Client: My target is a DUF86 domain-containing protein from a Clostridiales bacterium: MKQADRTIIEKMIGYCDQISAMMERFGRDLESFRQDKAYQYAVSMCILQIGELINRLSPEVMETNVQVPWRLIRAMRNVFAHDYDRTKPLTVWQTITEDIPALRAQLLSMLDEESDTRQ

The starting design is a 64-residue minibinder: KKFRYLRFLLGENLDHYLDYLEEQVSSPDYTEEIQAELDEFKEIREEYEALKAEMEEEEEEEEE

Predicted structure:
């Protein structure tokens, strides 16, 4: 994996971690998320940045890591950016509580596969 | 693993986004880039519907 691709993956993990930090600070519950527009905007910016970073990855990384649905995540970014005002807080909440942790785990596995023999 | 809720986030607005792309292809603002995006999102909708059907089958199996 090229250094530029590694840096991009590390940035994506960083945004996943910022989402987790916001949940820890502002409340790990739907009601807190639904009531706070600043919380919603901050999380949504992280989601958009994760999707945008995929556009910068080398095609080779995406072709060798098909367990990640790169195409769906990129499509999600386009739809989310275009129709943000139609997106319900519950839908975003489900994304950050379930999908984002799963994505983070895959991104970490991609980095560890090259530099660590830990299982 | 499976990114089910990214699929739901996409699917909630997917048809609306496709309607928008269809309107742009039929408009004076037509571009080859918009046509290519429409073709891509039709494929994405097929993939989304397949995953949605898999989820509905899994839910039925779990109700036992």
């Amino acid at each position: 994996m090229k250094q530029a691709d590694r840096t991009i993956i590390e940035k994506m993990i960083g945004y996943c971690d910022q989402i987790s930090a916001m949940m820890e600070r502002f409340g790990r519950d739907l009601e807190s998320f639904r009531q706070d527009k600043a919380y919603q905007y901050a999380v949504s910016m992280c989601i958009l940045q994760i999707g945008e970073l995929i556009n910068r990855l080398s095609p080779e990384v995406m072709e060798t890591n098909v367990q990640v649905p790169w195409r769906l995540i990129r499509a999600m970014r386009n739809v989310f950016a275009h129709d943000y005002d139609r997106t319900k807080p519950l839908t975003v909440w489900q994304t950050i509580t379930e999908d984002i942790p799963a994505l983070r785990a895959q991104l970490l596995s991609m980095l560890d596969e090259e530099s660590d023999t830990r299982q | 693993k499976k990114f089910r809720y990214l699929r739901f986030l996409l699917g909630e607005n997917l048809d609306h986004y496709l309607d928008y792309l269809e309107e742009q292809v039929s408009s004076p603002d037509y571009t080859e880039e918009i046509q290519a995006e429409l073709d891509e999102f039709k494929e994405i909708r097929e993939e989304y519907e397949a995953l949605k059907a898999e989820m509905e089958e899994e839910e039925e199996e779990e109700e036992e």

How does it sit?

Consultant: The structures and outcomes here are all computed, and none is confirmed by experiment. Residues I number above 64 are the target's; the rest are the binder's. The binder's first helix lays L6, L9 and L10 on a largely hydrophobic patch around M76 and V79, while its backbone hydrogen-bonds to D99. The second helix covers A75 and offers acidic side chains to R71.

Client: In the first helix, L9 touches target M76, F80, T87, T91 and T95, and Y17 touches V79 and H82. Is L9V/Y17N tolerated without loss of affinity?

Consultant: No, predicted affinity falls, and no reliable pose emerges. Both substitutions shorten side chains that cover hydrophobic surface, so either could be responsible.

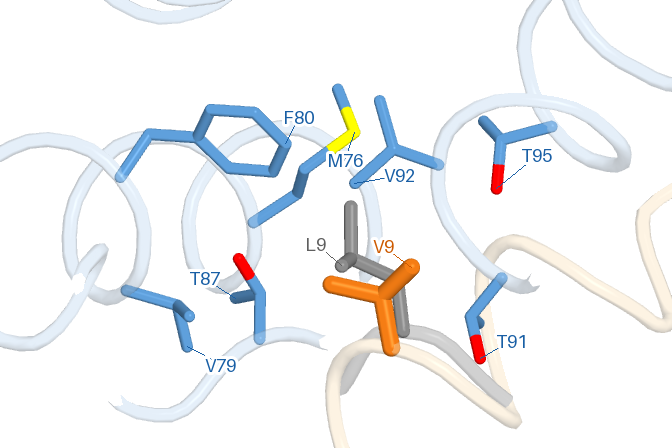
L9V near target M76, F80 and T91, with the old side chain gray, the new one orange and target residues blue. The close-ups each come from a single predicted structure, whose polar contacts are dashed; the text counts only contacts that most of the models share.

Client: E47, in the second helix, rests on target L72. Would dropping E47L from the panel mean missing a better binder?

Consultant: No, it is predicted to bind about the same. Leucine also rests on L72, and the greasier contact apparently adds little.

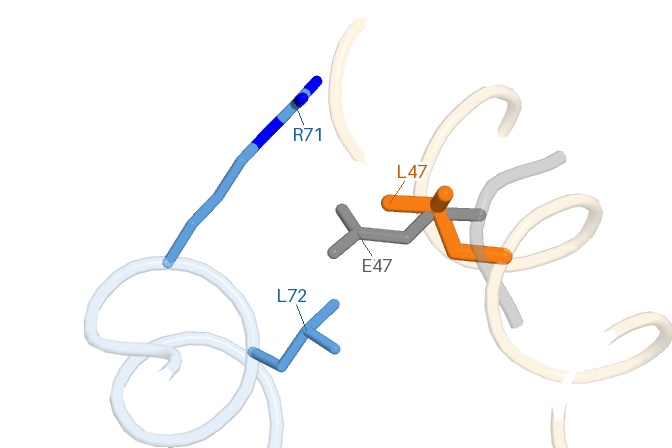
E47L beside target R71 and L72.

Client: F41 covers target A75 and V79, and E43 forms a salt bridge with R71. Is F41I/E43M an improvement or a regression?

Consultant: Neither; it is modelled on par. Isoleucine keeps only A75, and methionine hardly reaches R71. That salt bridge seems dispensable here, perhaps because binder E40 offers another.

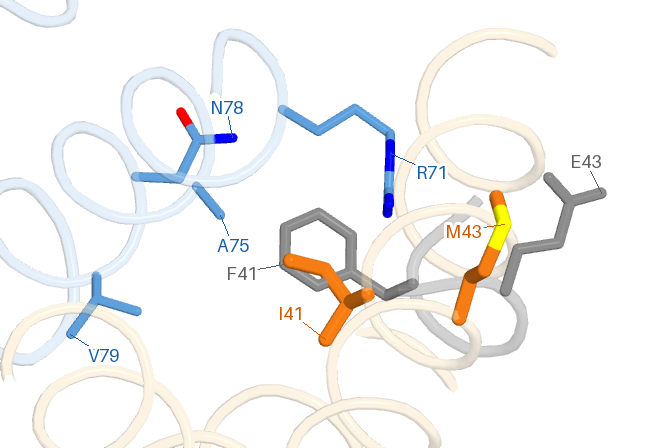
F41I/E43M with target R71, A75 and V79.

Client: R4 makes a backbone hydrogen bond to target D99, and L9 lies against M76 and F80. Would R4N/L9I outcompete the parent sequence?

Consultant: Plausibly not; the predictions are evenly matched. Asparagine only grazes D99 and isoleucine keeps just M76, so the contacts don't explain the tie.

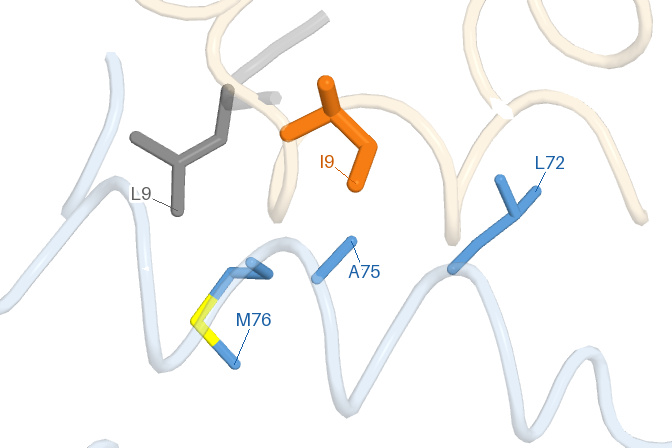
L9I near target M76, with the old binder overlaid on the new pose.

Client: Y5 touches target Q94 and E98, and L6 touches I73, M76 and D99. Say whether Y5H/L6F raises binding.

Consultant: It does, by a large predicted margin, and this candidate becomes the parent sequence. Histidine hydrogen-bonds to E98, while phenylalanine keeps leucine's contacts and adds T95, I100 and L103. Binder R4 also gains a salt bridge with E98. The ring probably fills a hydrophobic pocket more completely, though the two substitutions can't be credited separately.

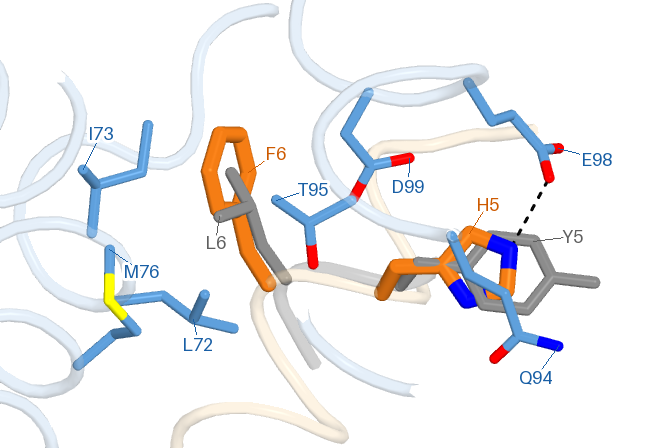
Y5H/L6F among target I73, M76, E98 and D99.

Client: Y17 now lies on target N78, V79 and H82, and E47 grazes R71. Is Y17K/E47L tolerated?

Consultant: No, predicted affinity drops sharply, with no dependable pose. E47L was neutral on the earlier parent, so suspicion falls on lysine, a poor substitute for a broad ring over V79.

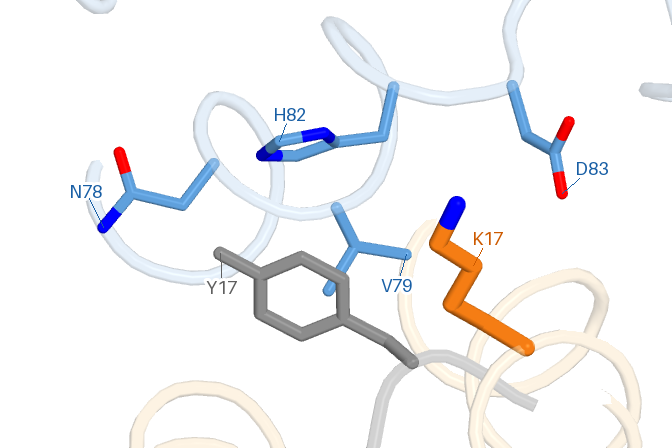
Y17K near target N78, V79 and H82.

Client: N13 hydrogen-bonds to target R86 and T87, and I44 rests on A75. If I drop N13Y/I44Q, do I miss a better binder?

Consultant: No, drop it; predicted binding declines. Tyrosine bonds to H82 instead, and glutamine leaves A75 and barely reaches N78. Losing either the compact polar links or the hydrophobic contact could explain it.

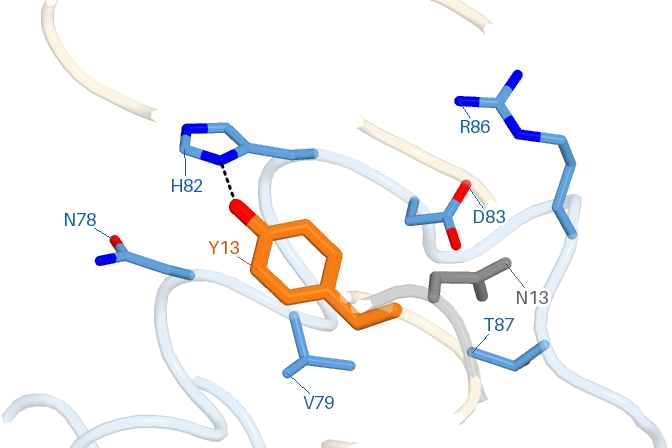
N13Y with target H82, D83, R86 and T87.

Client: F8, in the first helix, only brushes target T91. Is F8H an improvement or a regression?

Consultant: A predicted regression. Histidine brushes T91 too, so the direct contact doesn't explain it. Nearby contacts rearrange, with binder E12 losing its hydrogen bond to the K88 backbone.

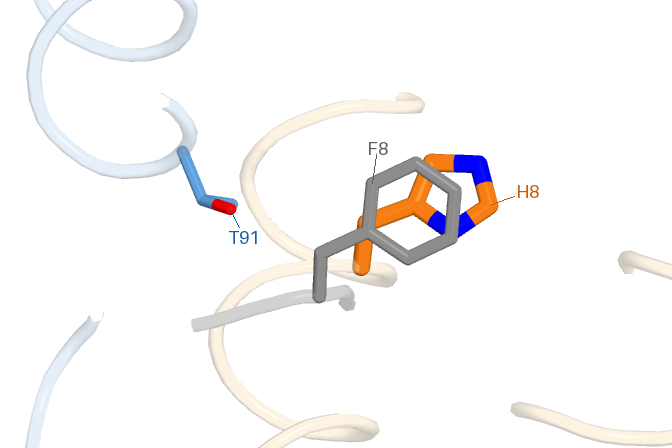
F8H beside target T91.

Client: F6 sits among target I73, M76, I100 and L103, and N13 bonds to R86 and T87. Would F6Y/N13W outcompete the parent sequence?

Consultant: No, it would be expected to lose. The pose shifts: tyrosine moves to P69, A102 and L103, while tryptophan lands on M76 and F80. The pocket may not suit a hydroxyl, or tryptophan's bulk may displace the helix.

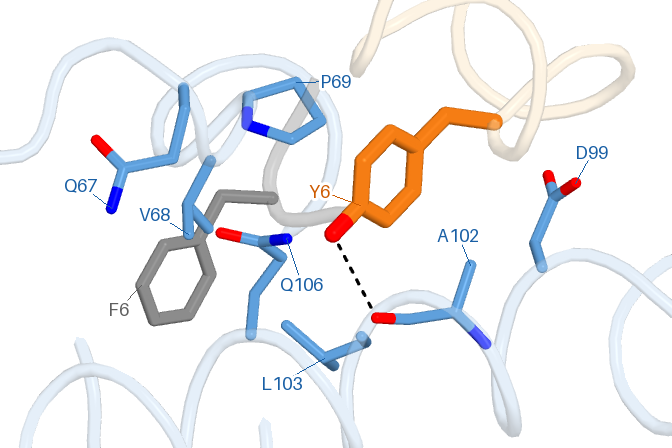
F6Y near target P69, A102 and L103, with the old binder overlaid on the new pose.

Client: F3, in the opening loop, touches target P69, D99, A102 and L103, and F41 covers A75, N78 and V79. Say whether F3Y/F41A raises binding.

Consultant: It doesn't; it lowers predicted binding. Tyrosine keeps its contacts and adds hydrogen bonds to Q106 and the target backbone, but alanine makes no lasting contact. Uncovering the A75 patch probably outweighs those bonds.

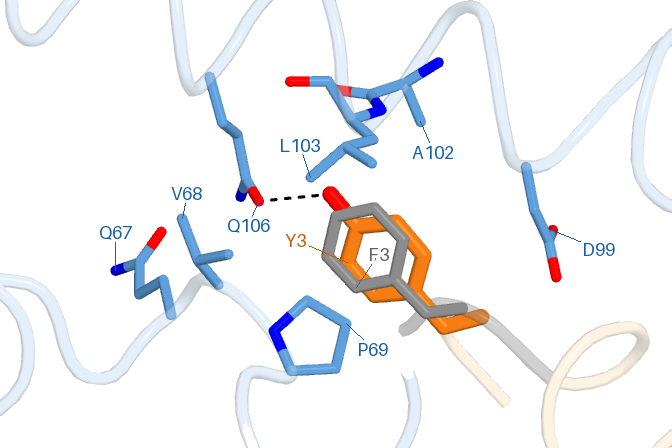
F3Y with target P69, A102, L103 and Q106.

Client: L9 touches target M76, F80, T91 and T95, and E43 pairs with R71. Is L9V/E43M tolerated?

Consultant: No, predicted affinity falls steeply, and the pose is uncertain. E43M appeared in a neutral candidate, whereas both L9V candidates lack a convincing pose, suggesting valine is too short here.

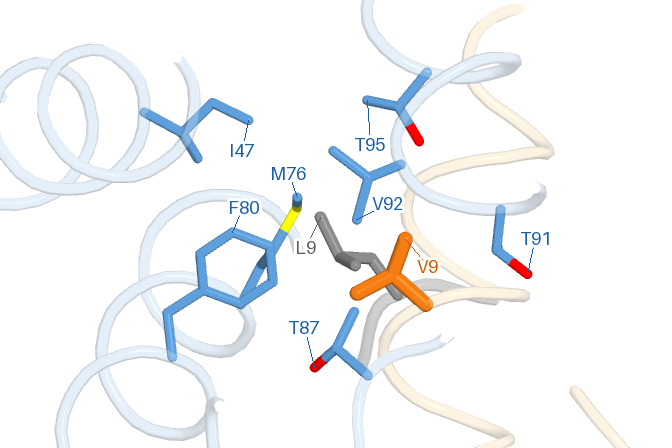
L9V near target M76, F80, T91 and T95.

Client: With F41 on target A75, N78 and V79, and E43 paired with R71, I'm tempted to drop F41A/E43K. Would I miss a better binder?

Consultant: No, it is predicted to bind far worse. Alanine again loses contact, and lysine puts a positive charge beside R71. Repulsion likely compounds the lost packing.

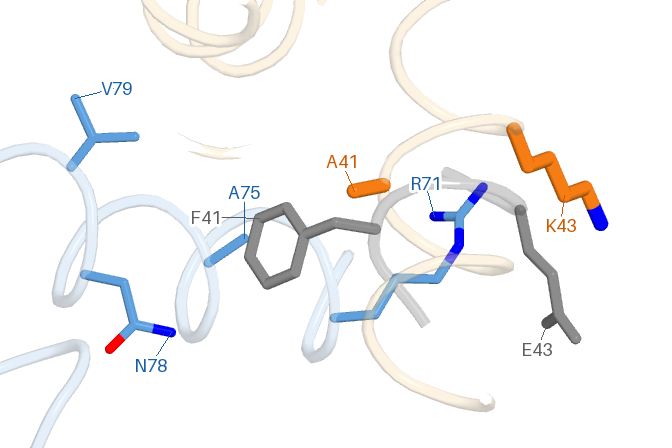
F41A/E43K with target R71, A75, N78 and V79.

Client: L51, in the second helix, has no steady contact with the target. Is L51K an improvement or a regression?

Consultant: A predicted improvement, and it joins the parent sequence. Lysine makes no steady contact either, so the interface doesn't explain it. It may simply suit an exposed spot on a glutamate-rich helix.

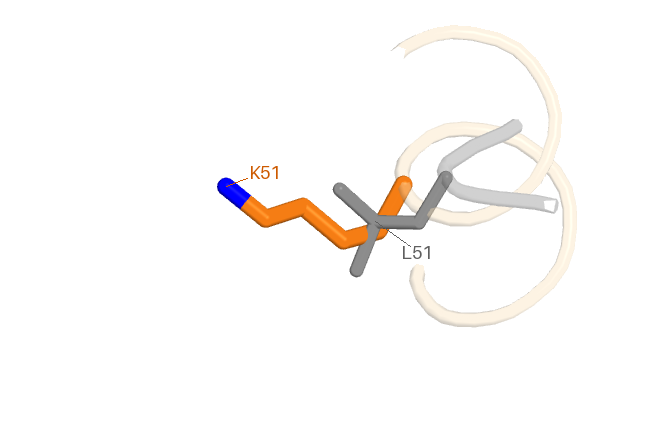
L51K, with no target residue near enough to draw.

Client: F8 brushes target T91, and F41 covers A75, N78 and V79. Would F8Q/F41M outcompete the parent sequence?

Consultant: No, it would be expected to lose heavily. Glutamine settles on T91, and methionine keeps only A75. Isoleucine did likewise in a neutral candidate, while F8H alone hurt, so losing F8 may matter more.

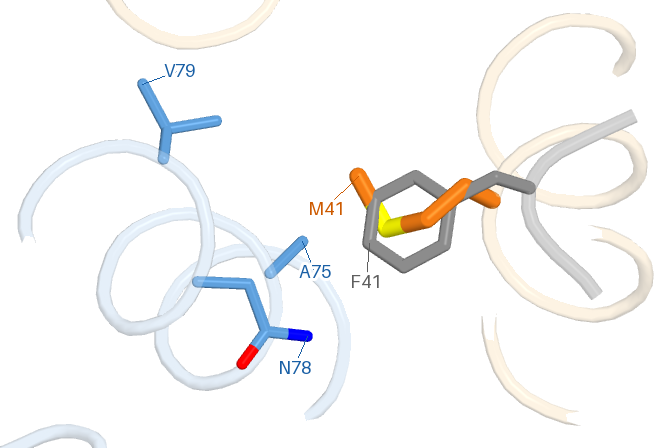
F41M with target A75, N78 and V79.

Client: K2, in the opening loop, has no steady contact, and R7 leans on target L72. Say whether K2E/R7V raises binding.

Consultant: It does in the prediction, and both substitutions carry forward. Glutamate just grazes A102 and valine L72, while binder F3 gains V68 and H5 gains a backbone bond to T95. The benefit may be indirect, through better seating of this end of the helix.

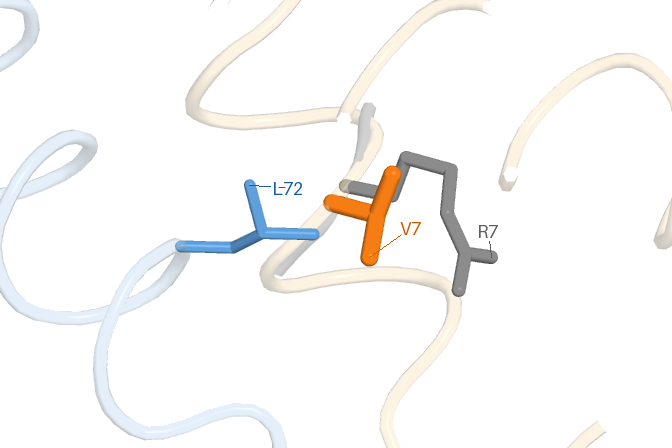
R7V beside target L72.

Client: F6 occupies the pocket at target I73, I100 and L103, and L9 touches M76, F80 and T91. Is F6G/L9M tolerated?

Consultant: No, the predicted loss is large. Methionine reaches additional residues, but glycine retains only the backbone bond to D99. An emptied pocket and a floppier helix are the likely causes.

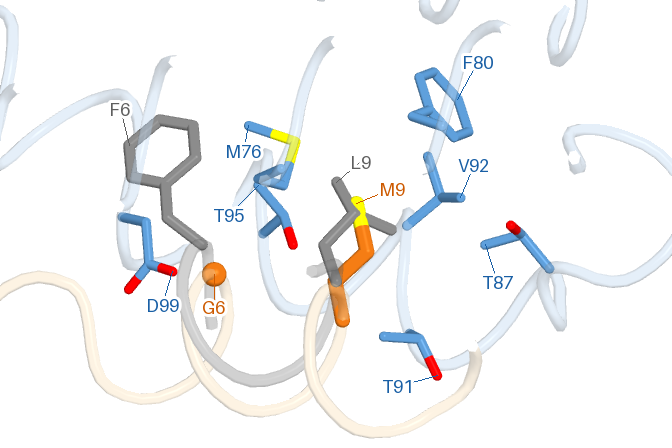
F6G/L9M with target M76, F80, T95 and D99.

Client: E40 barely reaches target R71 and R74. Would dropping E40D mean missing a better binder?

Consultant: No, predicted binding is about the same. Aspartate forms salt bridges with both arginines, but such pairs may gain little when exposed to water.

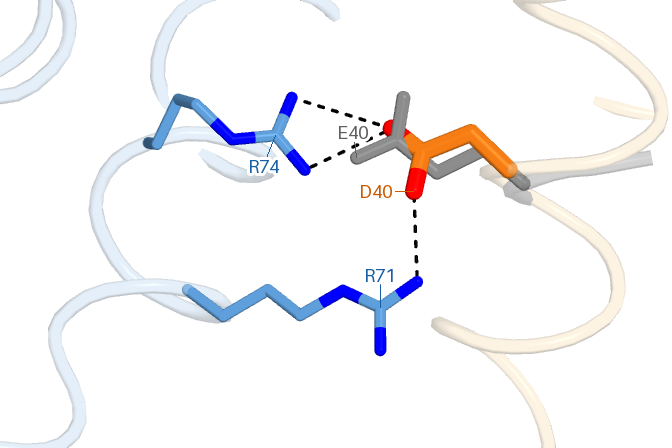
E40D with target R71 and R74.

Client: F3 spans target Q67, V68, P69, A102 and L103, and Y17 covers N78, V79 and H82. Is F3Y/Y17R an improvement or a regression?

Consultant: A large predicted regression. Tyrosine bonds to the A102 backbone, and arginine pairs with D83 but leaves N78 and V79. Binder F6 also loses I100 and L103. Every candidate replacing Y17 has suffered, suggesting its ring matters, though F3Y may contribute.

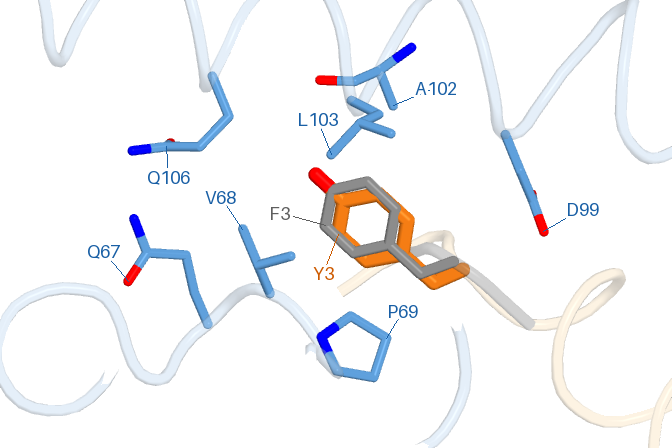
F3Y with target V68, P69, A102 and L103.

Client: E54, in the second helix, makes no lasting target contact. Would E54A outcompete the parent sequence?

Consultant: Plausibly not; they look evenly matched in the prediction. Alanine makes no contact either, as suits a position away from the interface.

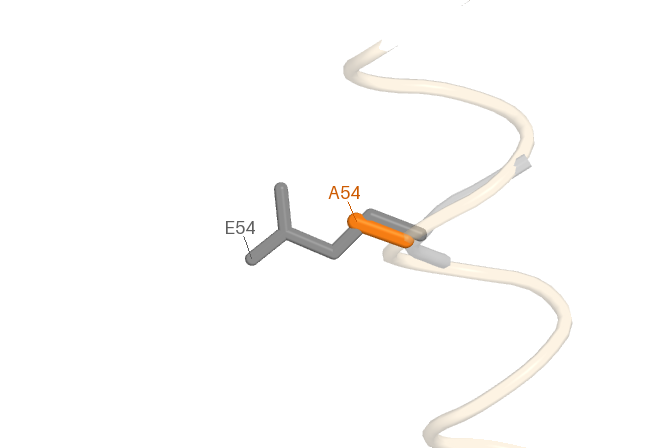
E54A, with no target residue within drawing range.

Client: Which design comes out best, and what does this target want?

Consultant: The best carries K2E/Y5H/L6F/R7V/L51K, with a confidently modelled interface and predicted binding far better than the start: KEFRHFVFLLGENLDHYLDYLEEQVSSPDYTEEIQAELDEFKEIREEYEAKKAEMEEEEEEEEE

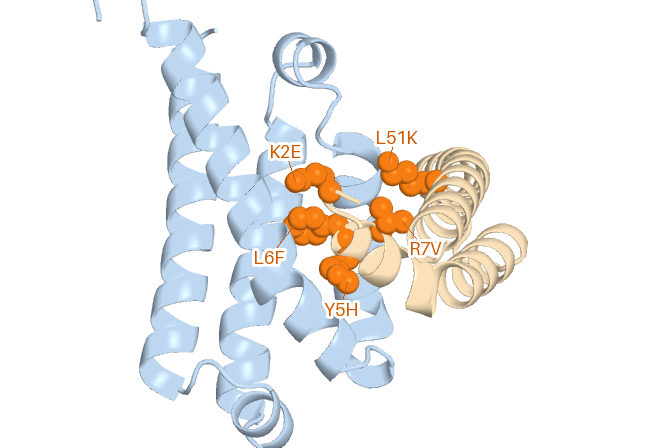
The final complex, target pale blue and binder pale orange, with side chains that differ from the start as orange spheres.

Consultant: The predictions favor a hydrophobic core along the binder's first helix: phenylalanine at 6 against target I73, M76, I100 and L103, leucine-sized side chains at 9 and 10 over M76, and rings at 3 near P69 and at 17 over V79. On the second helix, they favor bulky hydrophobic residues at 41 and 44 covering A75.

Around that core, they favor histidine at 5 for E98, a small polar residue at 13 for R86 and T87, and backbone bonds to D99. Acidic residues suit R71, though extra salt bridges bring no predicted gain. F8 and K51 are worth keeping for reasons the contacts leave unclear.

They disfavor shrinking 6, 9 or 41 to a small side chain, replacing Y17 with a polar or charged one, enlarging 13 to an aromatic, and placing a positive charge beside R71. Most of these lessons come from paired substitutions, so the role of any one position remains an inference.